# Substitutions in an antibody against a Ligilactobacillus helix-turn-helix protein

Target, a helix-turn-helix type 11 domain-containing protein: MFDFNAKPNKQEKAIIAYLKSKHKKSGLWYSTTVEKIAKDFNTNIETIEKVLRSIKDKLLFDIRLSNNGKVKSYCTIGLFK

Starting antibody Fv: VH: EVQLQQFGAELVKPGASVKISCKASGYTSTNNGMDWVKQSHGKSLEWIGDINLDTGFTVYNQKFKGKATLTVDKSSSTAYMELRSLTSEDTAIYYCAREEDGTYEHWGQGTSVTVSS VL: DIVMTQSPSSLSVSAGEKVTMSCKSSQSLFDELIGEYGLAWYQQKPGQPPKLLISGASNLESGVPDRFTGSGSGTDFTLTISSVQAEDLAVYYCQNSVKVTVTFGAGTKLELK

Predicted complex (target, then binder):
């Protein structure tokens, strides 16, 4: 089921870069919503949910998704802002 | 086998817009990115952006934001690129290419866009 | 954006000679997401789209003759053709695939004497 060796596609790379940029200001943890990310990318919520789930399932970034659309990420790059 | 079909040549006037197409066949559901690349005469390749054929998610080179708009018709597996406010600097061959792992094994033959001034 | 600098801009060699061309990047091309270098080489002949030769800095694509070798690491990469054939006359481009924004070098044109 999980593809541990799957490589990121362009949309996944774009979302990861977006999250990394937020961690430069927020530190180790960043909190947002699927809705906020969708607005920032000018796309729909369903698309962002699919991409975030794919990033999580591929183990590309530490992302925590809740059923109410909350998104929390963890990134050590925030230590070295 | 992935095949990417692009059509012809476009002769357009400055200030106009053009919309060019790229029809994919032999398509698989892995990765699904379609990228657009500009090649001006005597210049290198410039990446314009990527569109996901399943989701319509777009990623643009900042240089081409406001110039290019990428869309997809999912039912026909056809990607489109619209170039607006055309100038002589937009005269180029425009390729579509299937993105896989950051590289492009499959390319269309290109659409030549000529902006007459 | 990562700047890709190719040298020389052109080469003129005899058939059967060894050819080496350089691609240098403004930042490391090590892709932390995949654990390999995001560097590709393309061959382009007149009137044709580019053809992928090498991915991951050194991985030869299927159907590409083994006289083509990619090497290098960090910011310095090399494409080598061990014995140039007439069909190798083309422009060669390197490509960064590490960042979201894809960039290409300006190309090295290979000609026969």
């Amino acid at each position: 089921m999980f593809d541990f060796n799957a490589k990121p596609n362009k949309q996944e790379k774009a979302i990861i870069a977006y999250l990394k940029s937020k961690h430069k200001k927020s530190g180790l943890w960043y909190s947002t919503t699927v809705e906020k990310i969708a607005k920032d990318f000018n796309t729909n919520i369903e698309t962002i949910e699919k991409v975030l789930r794919s990033i999580k399932d591929k183990l590309l970034f530490d992302i925590r998704l809740s059923n109410n659309g909350k998104v929390k990420s963890y990134c050590t790059i925030g230590l070295f802002k | 086998e992935v095949q990417l079909q692009q059509f012809g040549a476009e002769l357009v006037k400055p200030g106009a817009s053009v919309k060019i197409s790229c029809k994919a066949s032999g398509y698989t559901s892995t990765n699904n990115g379609m990228d657009w690349v500009k090649q001006s005469h005597g210049k290198s390749l410039e990446w314009i952006g990527d569109i996901n054929l399943d989701t319509g998610f777009t990623v643009y080179n900042q240089k081409f934001k406001g110039k290019a708009t990428l869309t997809v018709d999912k039912s026909s597996s056809t990607a489109y690129m619209e170039l607006r406010s055309l100038t002589s600097e937009d005269t180029a061959i425009y390729y579509c290419a299937r993105e896989e792992d950051g590289t492009y094994e499959h390319w269309g033959q290109g659409t030549s866009v000529t902006v007459s001034s | 954006d990562i700047v890709m600098t190719q040298s020389p801009s052109s080469l003129s060699v005899s058939a059967g000679e060894k050819v080496t061309m350089s691609c240098k990047s403004s930042q490391s091309l090590f892709d932390e997401l995949i654990g390999e270098y995001g560097l590709a080489w393309y061959q382009q002949k007149p009137g044709q789209p580019p053809k992928l030769l090498i991915s991951g800095a050194s991985n030869l694509e299927s159907g590409v003759p083994d006289r083509f070798t990619g090497s290098g690491s960090g910011t310095d990469f090399t494409l080598t053709i061990s014995s140039v054939q007439a069909e190798d006359l083309a422009v060669y481009y390197c490509q960064n695939s590490v960042k979201v924004t894809v960039t290409f070098g300006a190309g090295t044109k290979l000609e026969l004497k």

Antibody residues carry H: for the heavy chain or L: for the light, numbered sequentially along each chain. Unprefixed residues are the target's. Every structure and binding effect here is computed, not measured.

The site centers on a loop and helix running from Lys7 to Ala17, with Phe41, Thr43 and the helix bearing Thr47 alongside. CDR-H2 meets Gln11 and its neighbors, while the light chain faces Lys7, Pro8 and Lys13. Each trial is compared with the parent sequence, the best design so far.

## Trial 1

Q: What happens to predicted binding with H:F57P/L:L33R/L:I34M/L:V98L?

A: It probably deteriorates sharply, and the variant has no reliable pose. In the parent sequence, H:Phe57 lies against Ile15 and Phe41, L:Leu33 and L:Ile34 flank Pro8, and L:Val98 makes a backbone hydrogen bond with Lys13. Losing the ring or bringing arginine near Lys13 could hurt, but the effects cannot be separated.

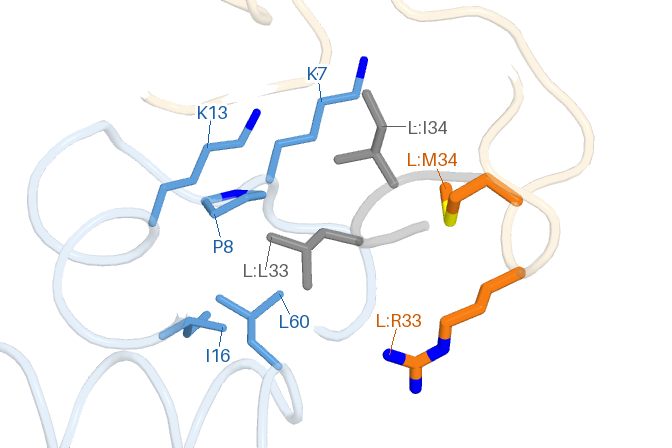
L:L33R/L:I34M overlaid on the parent pose near Lys7, Pro8, Lys13 and Ile16, with old side chains gray, new ones orange and target residues blue. Each close-up shows one of several predicted models, with close polar atoms joined by dashes; the discussion ignores those that don't recur across predictions.

## Trial 2

Q: Does H:D101N raise predicted binding?

A: It does. This CDR-H3 residue rests against Lys7 both before and after, so the contacts leave the gain unexplained. The aspartate forms no salt bridge there, and a neutral amide may be cheaper to shield from water. H:D101N joins the parent sequence.

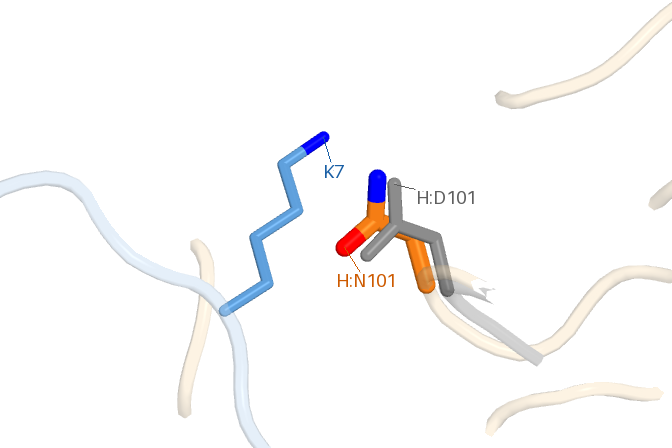
H:D101N beside Lys7.

## Trial 3

Q: Is H:G33N something I'd regret ordering?

A: Probably; predicted binding gets worse. Glycine at this CDR-H1 position makes no lasting contact, whereas asparagine hydrogen-bonds to Gln11. H:Asp50 also gains a bond to Gln11, but H:Asn52 and H:Thr55 lose hold of it. The exchange apparently does not pay in this background, and the parent sequence stands.

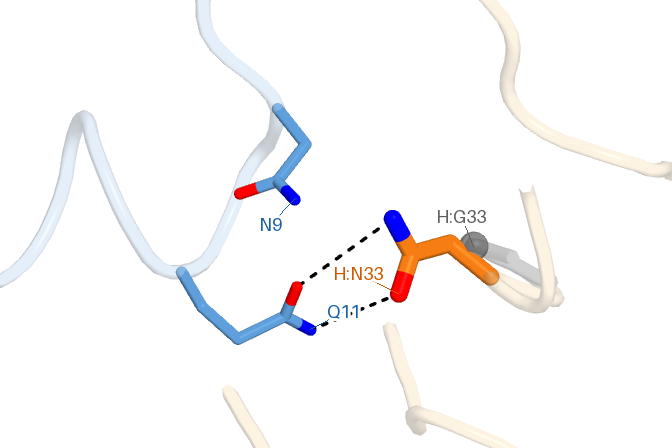
H:G33N near Asn9 and Gln11.

## Trial 4

Q: Would H:G33N/L:V102A be a gain or a loss for predicted binding?

A: A gain. H:Asn33 now packs against Gln11, which trades H:Asn52 and H:Thr55 for hydrogen bonds with H:Asp50 and H:Phe57, the latter involving backbone. H:Asp35 meets Lys10 as H:Val59 leaves it.

Only L:V102A distinguishes this from trial 3, yet both valine and alanine merely graze Lys10 from CDR-L3. The smaller residue may help indirectly, by letting its neighbors settle. Both substitutions carry forward.

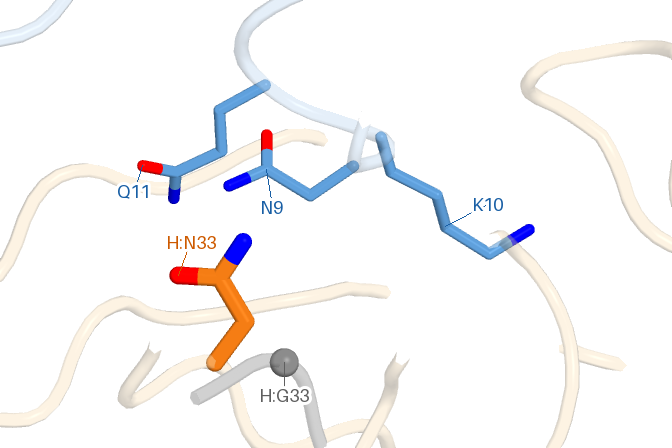
H:G33N with Asn9, Lys10 and Gln11.

## Trial 5

Q: Could H:I51P/H:E99D/L:V98A/L:A102V give a tighter predicted hold?

A: Yes, a tighter one, although direct contacts shrink. H:Glu99 packs against Asn9 and Lys10 and bonds to the Lys10 backbone; the shorter aspartate only brushes Lys10. L:Ala98 lacks valine's backbone bond to Lys13, H:Pro51 and the restored L:Val102 stay peripheral, and H:Asp35 leaves Lys10.

Meanwhile, H:Asn33 switches to hydrogen bonding with Gln11, H:Asp50 adds a backbone bond there, and H:Asp54 forms a salt bridge with Lys50. Proline may set CDR-H2 in a helpful shape, but no substitution can be credited alone. This becomes the parent sequence.

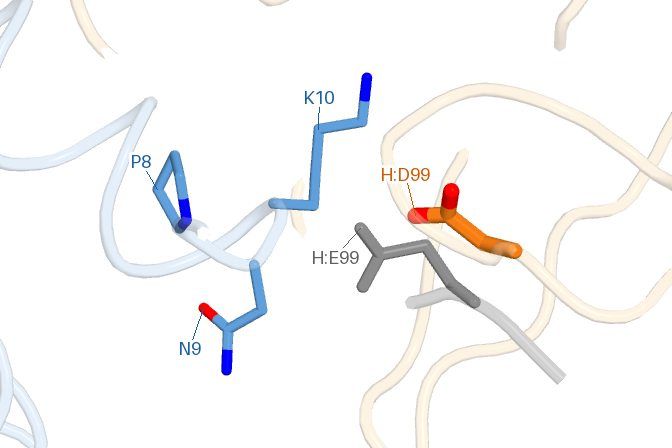
H:E99D beside Pro8, Asn9 and Lys10.

## Trial 6

Q: How does predicted binding respond to H:F57N/L:I34V?

A: It probably falls steeply, with no dependable pose. H:Phe57 in the parent sequence covers a largely nonpolar patch that includes Ile15, Phe41, Ile48 and Val51, a poor match for a small polar amide. Valine also shortens the side chain facing Lys7 and Pro8. Neither substitution is kept.

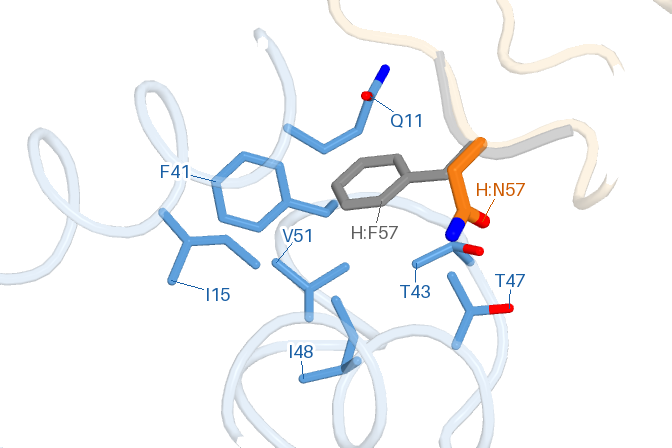
H:F57N overlaid on the parent pose among Gln11, Ile15, Phe41, Ile48 and Val51.

## Trial 7

Q: Does H:N52K/H:T55R/L:I34A/L:A98G raise predicted binding?

A: It doesn't; it lowers it greatly, and the pose is uncertain. Long cations replace H:Asn52, near Asn9 and Gln11, and H:Thr55, against Thr47, which may suit this lysine-rich site poorly. The light chain also gives up bulk beside Lys7, Pro8 and Lys13. The set is discarded.

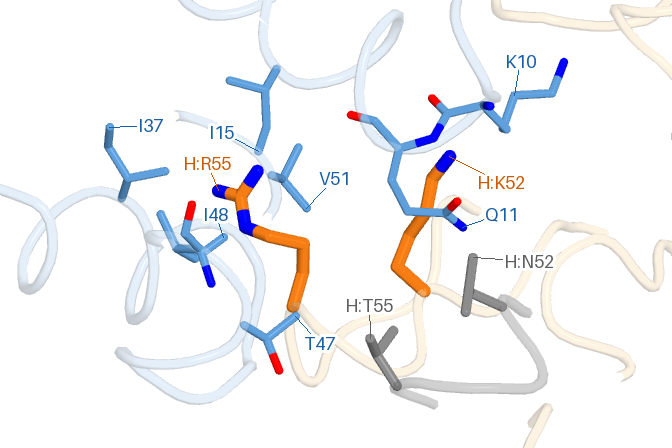
H:N52K/H:T55R overlaid on the parent pose near Lys10, Gln11, Thr47 and Val51.

## Trial 8

Q: Would I regret ordering H:F57P?

A: Probably; predicted binding gets much worse. Proline retains the backbone bond to Gln11 and still meets Phe41, Thr43 and Ile48, but no longer reaches Ile15, Thr47 or Val51. H:Thr55, H:Val59 and L:Val100 lose contacts too. New salt bridges from H:Asp35 and H:Asp99 to Lys10 do not compensate, suggesting that the phenyl ring's broad coverage matters more. H:Phe57 stays.

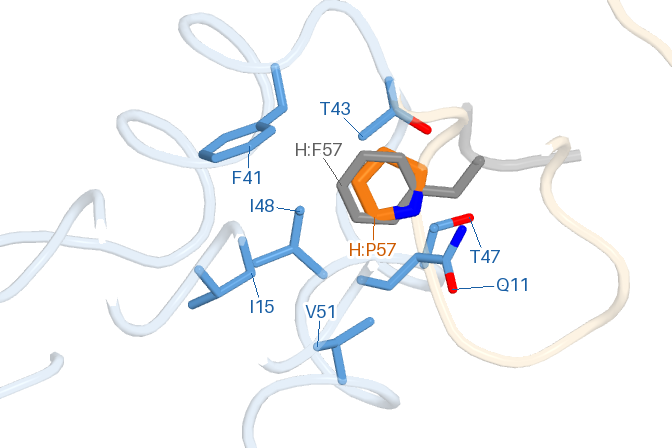
H:F57P among Gln11, Ile15, Phe41, Thr47, Ile48 and Val51.

## Trial 9

Q: Is H:D54R/H:T55K a predicted gain or loss?

A: A large loss. The H:Asp54 salt bridge to Lys50 and the H:Thr55 packing against Thr47 vanish, and neither replacement finds a stable partner. Repulsion from Lys50 is a plausible cause. A new bridge between L:Glu32 and Lys20 does not rescue the pair, which is dropped.

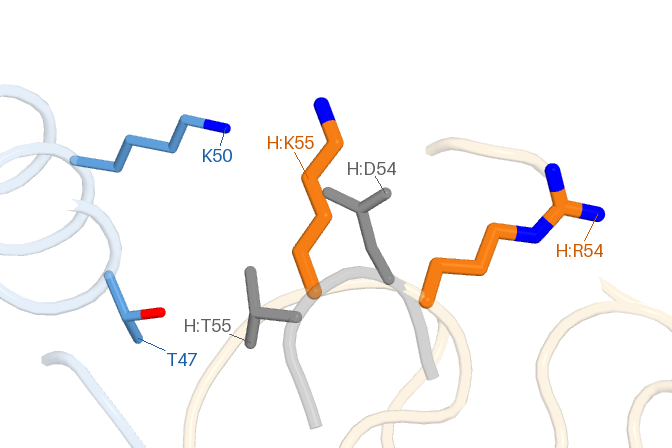
H:D54R/H:T55K near Thr47 and Lys50.

## Trial 10

Q: Could H:P51K tighten the predicted hold?

A: No, it loosens it. Both residues only skim Gln11, but the surrounding loop changes. H:Asn52 gains packing with Gln11, while H:Asp50 loses its backbone bond, H:Asp54 releases Lys50 and H:Thr55 leaves Thr47. Proline probably acts through the shape of CDR-H2, and it is retained.

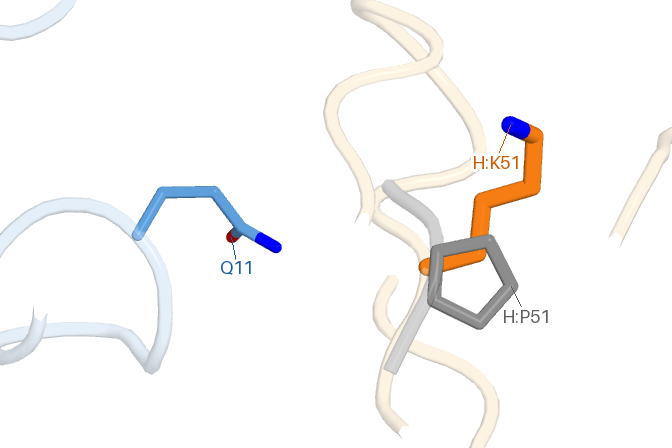
H:P51K beside Gln11.

## Trial 11

Q: What happens to predicted binding with L:D31E/L:L33W in CDR-L1?

A: It probably deteriorates. Glutamate preserves the salt bridge to Lys13, and tryptophan still meets Pro8 and Lys13, but leucine's contact with Ile16 is gone. L:Glu36 also loses its bridge to Lys7. The larger side chains may displace the loop, though their shares are unknown. The parent sequence is unchanged.

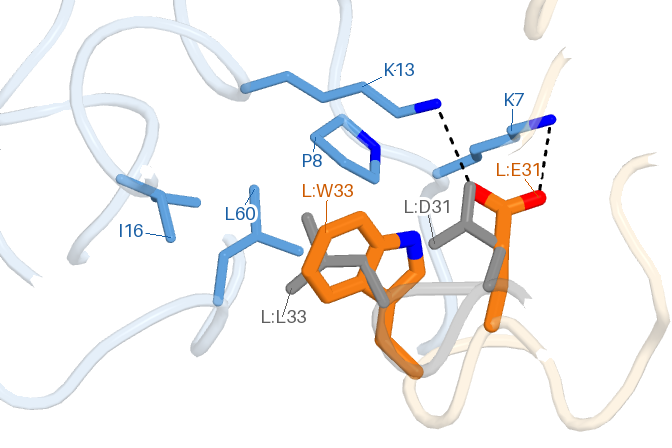
L:D31E/L:L33W near Lys7, Pro8, Lys13 and Ile16.

## Trial 12

Q: Does H:N33D/H:T55M/H:F57S/L:L33A raise predicted binding?

A: It doesn't; it lowers it sharply, leaving no trustworthy pose. Serine and alanine remove much of the nonpolar surface that covers Ile15, Phe41 and Ile16. Residues facing Gln11 and Thr47 change too, so the cause is uncertain, although the result fits trial 8. None carries forward.

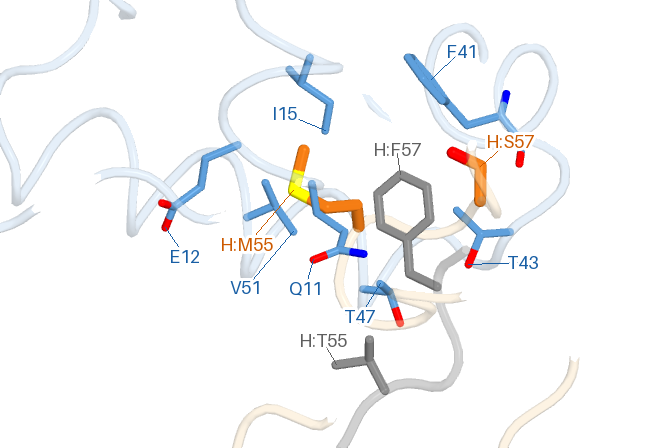
H:F57S/H:T55M overlaid on the parent pose near Gln11, Ile15, Phe41 and Thr47.

## Trial 13

Q: Is H:D50E/H:N52K/L:I34V/L:V102I an order I'd regret?

A: Probably; predicted binding is far worse. H:Glu50 trades aspartate's hydrogen bonds with Gln11 for a salt bridge to Lys10. H:Asp35 and H:Asp99 also bridge to that lysine, and L:Ile102 packs against it. L:Val34 keeps Lys7 and Pro8, while H:Lys52 hardly reaches Gln11.

However, H:Asn33 loses Gln11, and the contacts with Thr47 and Lys50 disappear. Extra attraction to Lys10 seems a poor substitute, and the set is dropped.

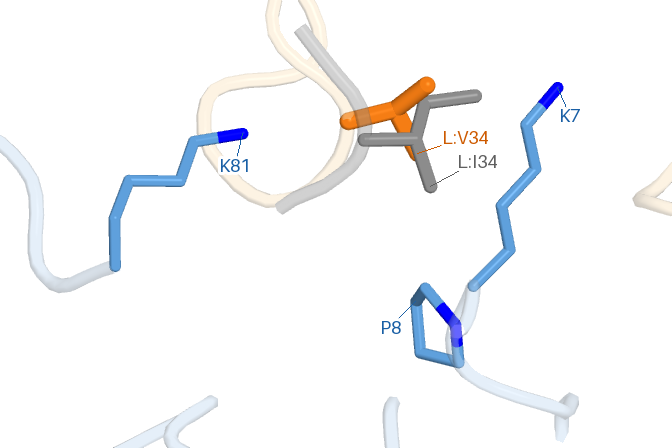
L:I34V with Lys7, Pro8 and Lys81.

## Trial 14

Q: Would H:T55R be a predicted gain or loss?

A: A loss. Threonine sits against Thr47, whereas arginine only brushes it and several others, including Glu12. H:Asn52 gains a hydrogen bond to Gln11, but the bridge from H:Asp54 to Lys50 breaks. A long cation plausibly disturbs that neighboring charge pair, so threonine stays.

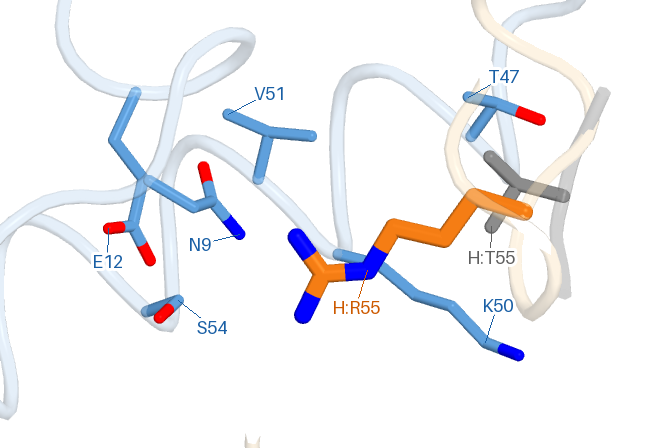
H:T55R near Asn9, Glu12, Thr47 and Lys50.

## Trial 15

Q: Could H:D99W/L:D31W give a tighter predicted hold?

A: No, a far looser one, without a credible pose. Tryptophan cannot replace the salt bridge from L:Asp31 to Lys13, and it may crowd Lys10 where H:Asp99 makes only slight contact. Either could contribute, and both aspartates remain.

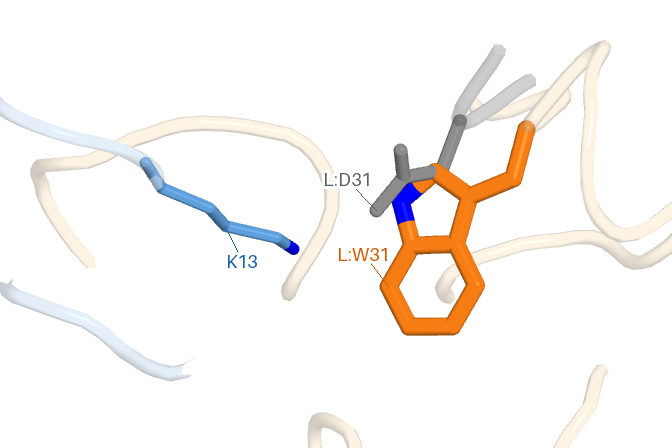
L:D31W overlaid on the parent pose beside Lys13.

## Trial 16

Q: What does H:N33L/H:T103A/L:N59T/L:A98V do to predicted binding?

A: It probably deteriorates badly, and no convincing pose emerges. Leucine cannot supply the side-chain hydrogen bond H:Asn33 makes to Gln11, one possible cause. H:Thr103 and L:Asn59 have no stable target contacts in the parent sequence, and L:Ala98 only grazes Lys13, but indirect effects remain possible. The set is discarded.

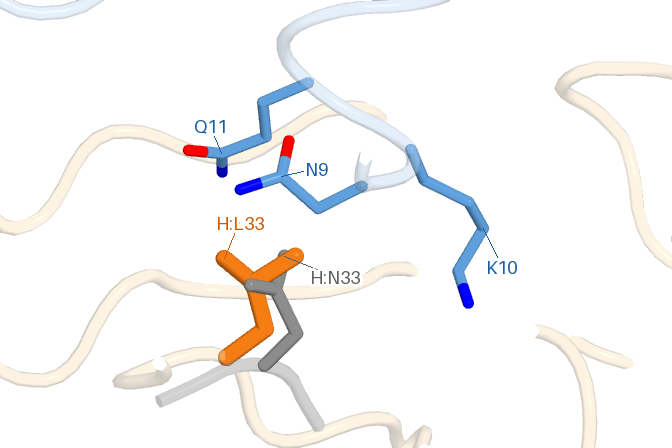
H:N33L near Asn9, Lys10 and Gln11.

## What the target wants

The best design comes from trial 5 and carries H:G33N/H:I51P/H:E99D/H:D101N/L:V98A. Its modelled interface is confident, and its predicted binding is far better than the starting antibody's.

Final sequence: VH: EVQLQQFGAELVKPGASVKISCKASGYTSTNNNMDWVKQSHGKSLEWIGDPNLDTGFTVYNQKFKGKATLTVDKSSSTAYMELRSLTSEDTAIYYCARDENGTYEHWGQGTSVTVSS VL: DIVMTQSPSSLSVSAGEKVTMSCKSSQSLFDELIGEYGLAWYQQKPGQPPKLLISGASNLESGVPDRFTGSGSGTDFTLTISSVQAEDLAVYYCQNSAKVTVTFGAGTKLELK

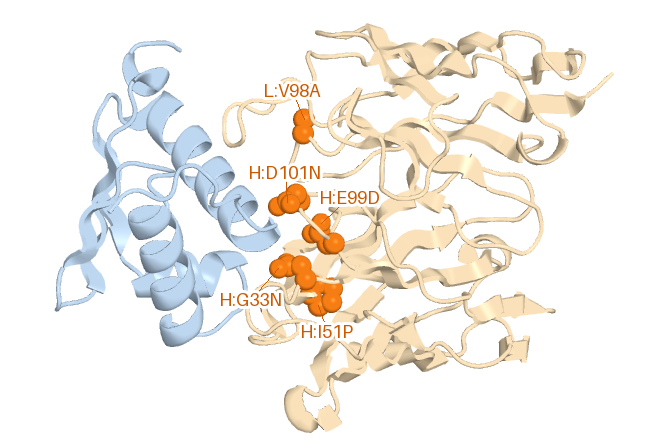
The final complex, with the target pale blue, the binder pale orange and side chains that differ from the start as orange spheres.

The predictions favor a broad hydrophobic side chain, H:Phe57, over Ile15, Phe41, Ile48 and Val51. Nearby, they favor H:Pro51, a compact H:Thr55 against Thr47, and an acidic H:Asp54 opposite Lys50. Short polar residues, H:Asn33 and H:Asp50, serve Gln11, though the asparagine's value depends on its background. Neutral H:Asn101 is preferred to aspartate beside Lys7.

H:Trp47, H:Val59 and L:Val100 surround Lys10. The best design also retains L:Asp31 and L:Glu36 as acidic partners for Lys13 and Lys7, with aliphatic L:Leu33 and L:Ile34 around Pro8, although none of these is tested alone.

The predictions argue against shrinking H:Phe57, putting positive charges into CDR-H2, enlarging L:Asp31 and L:Leu33 together, or gaining salt bridges to Lys10 at the expense of the hydrophobic patch or the bonds to Gln11.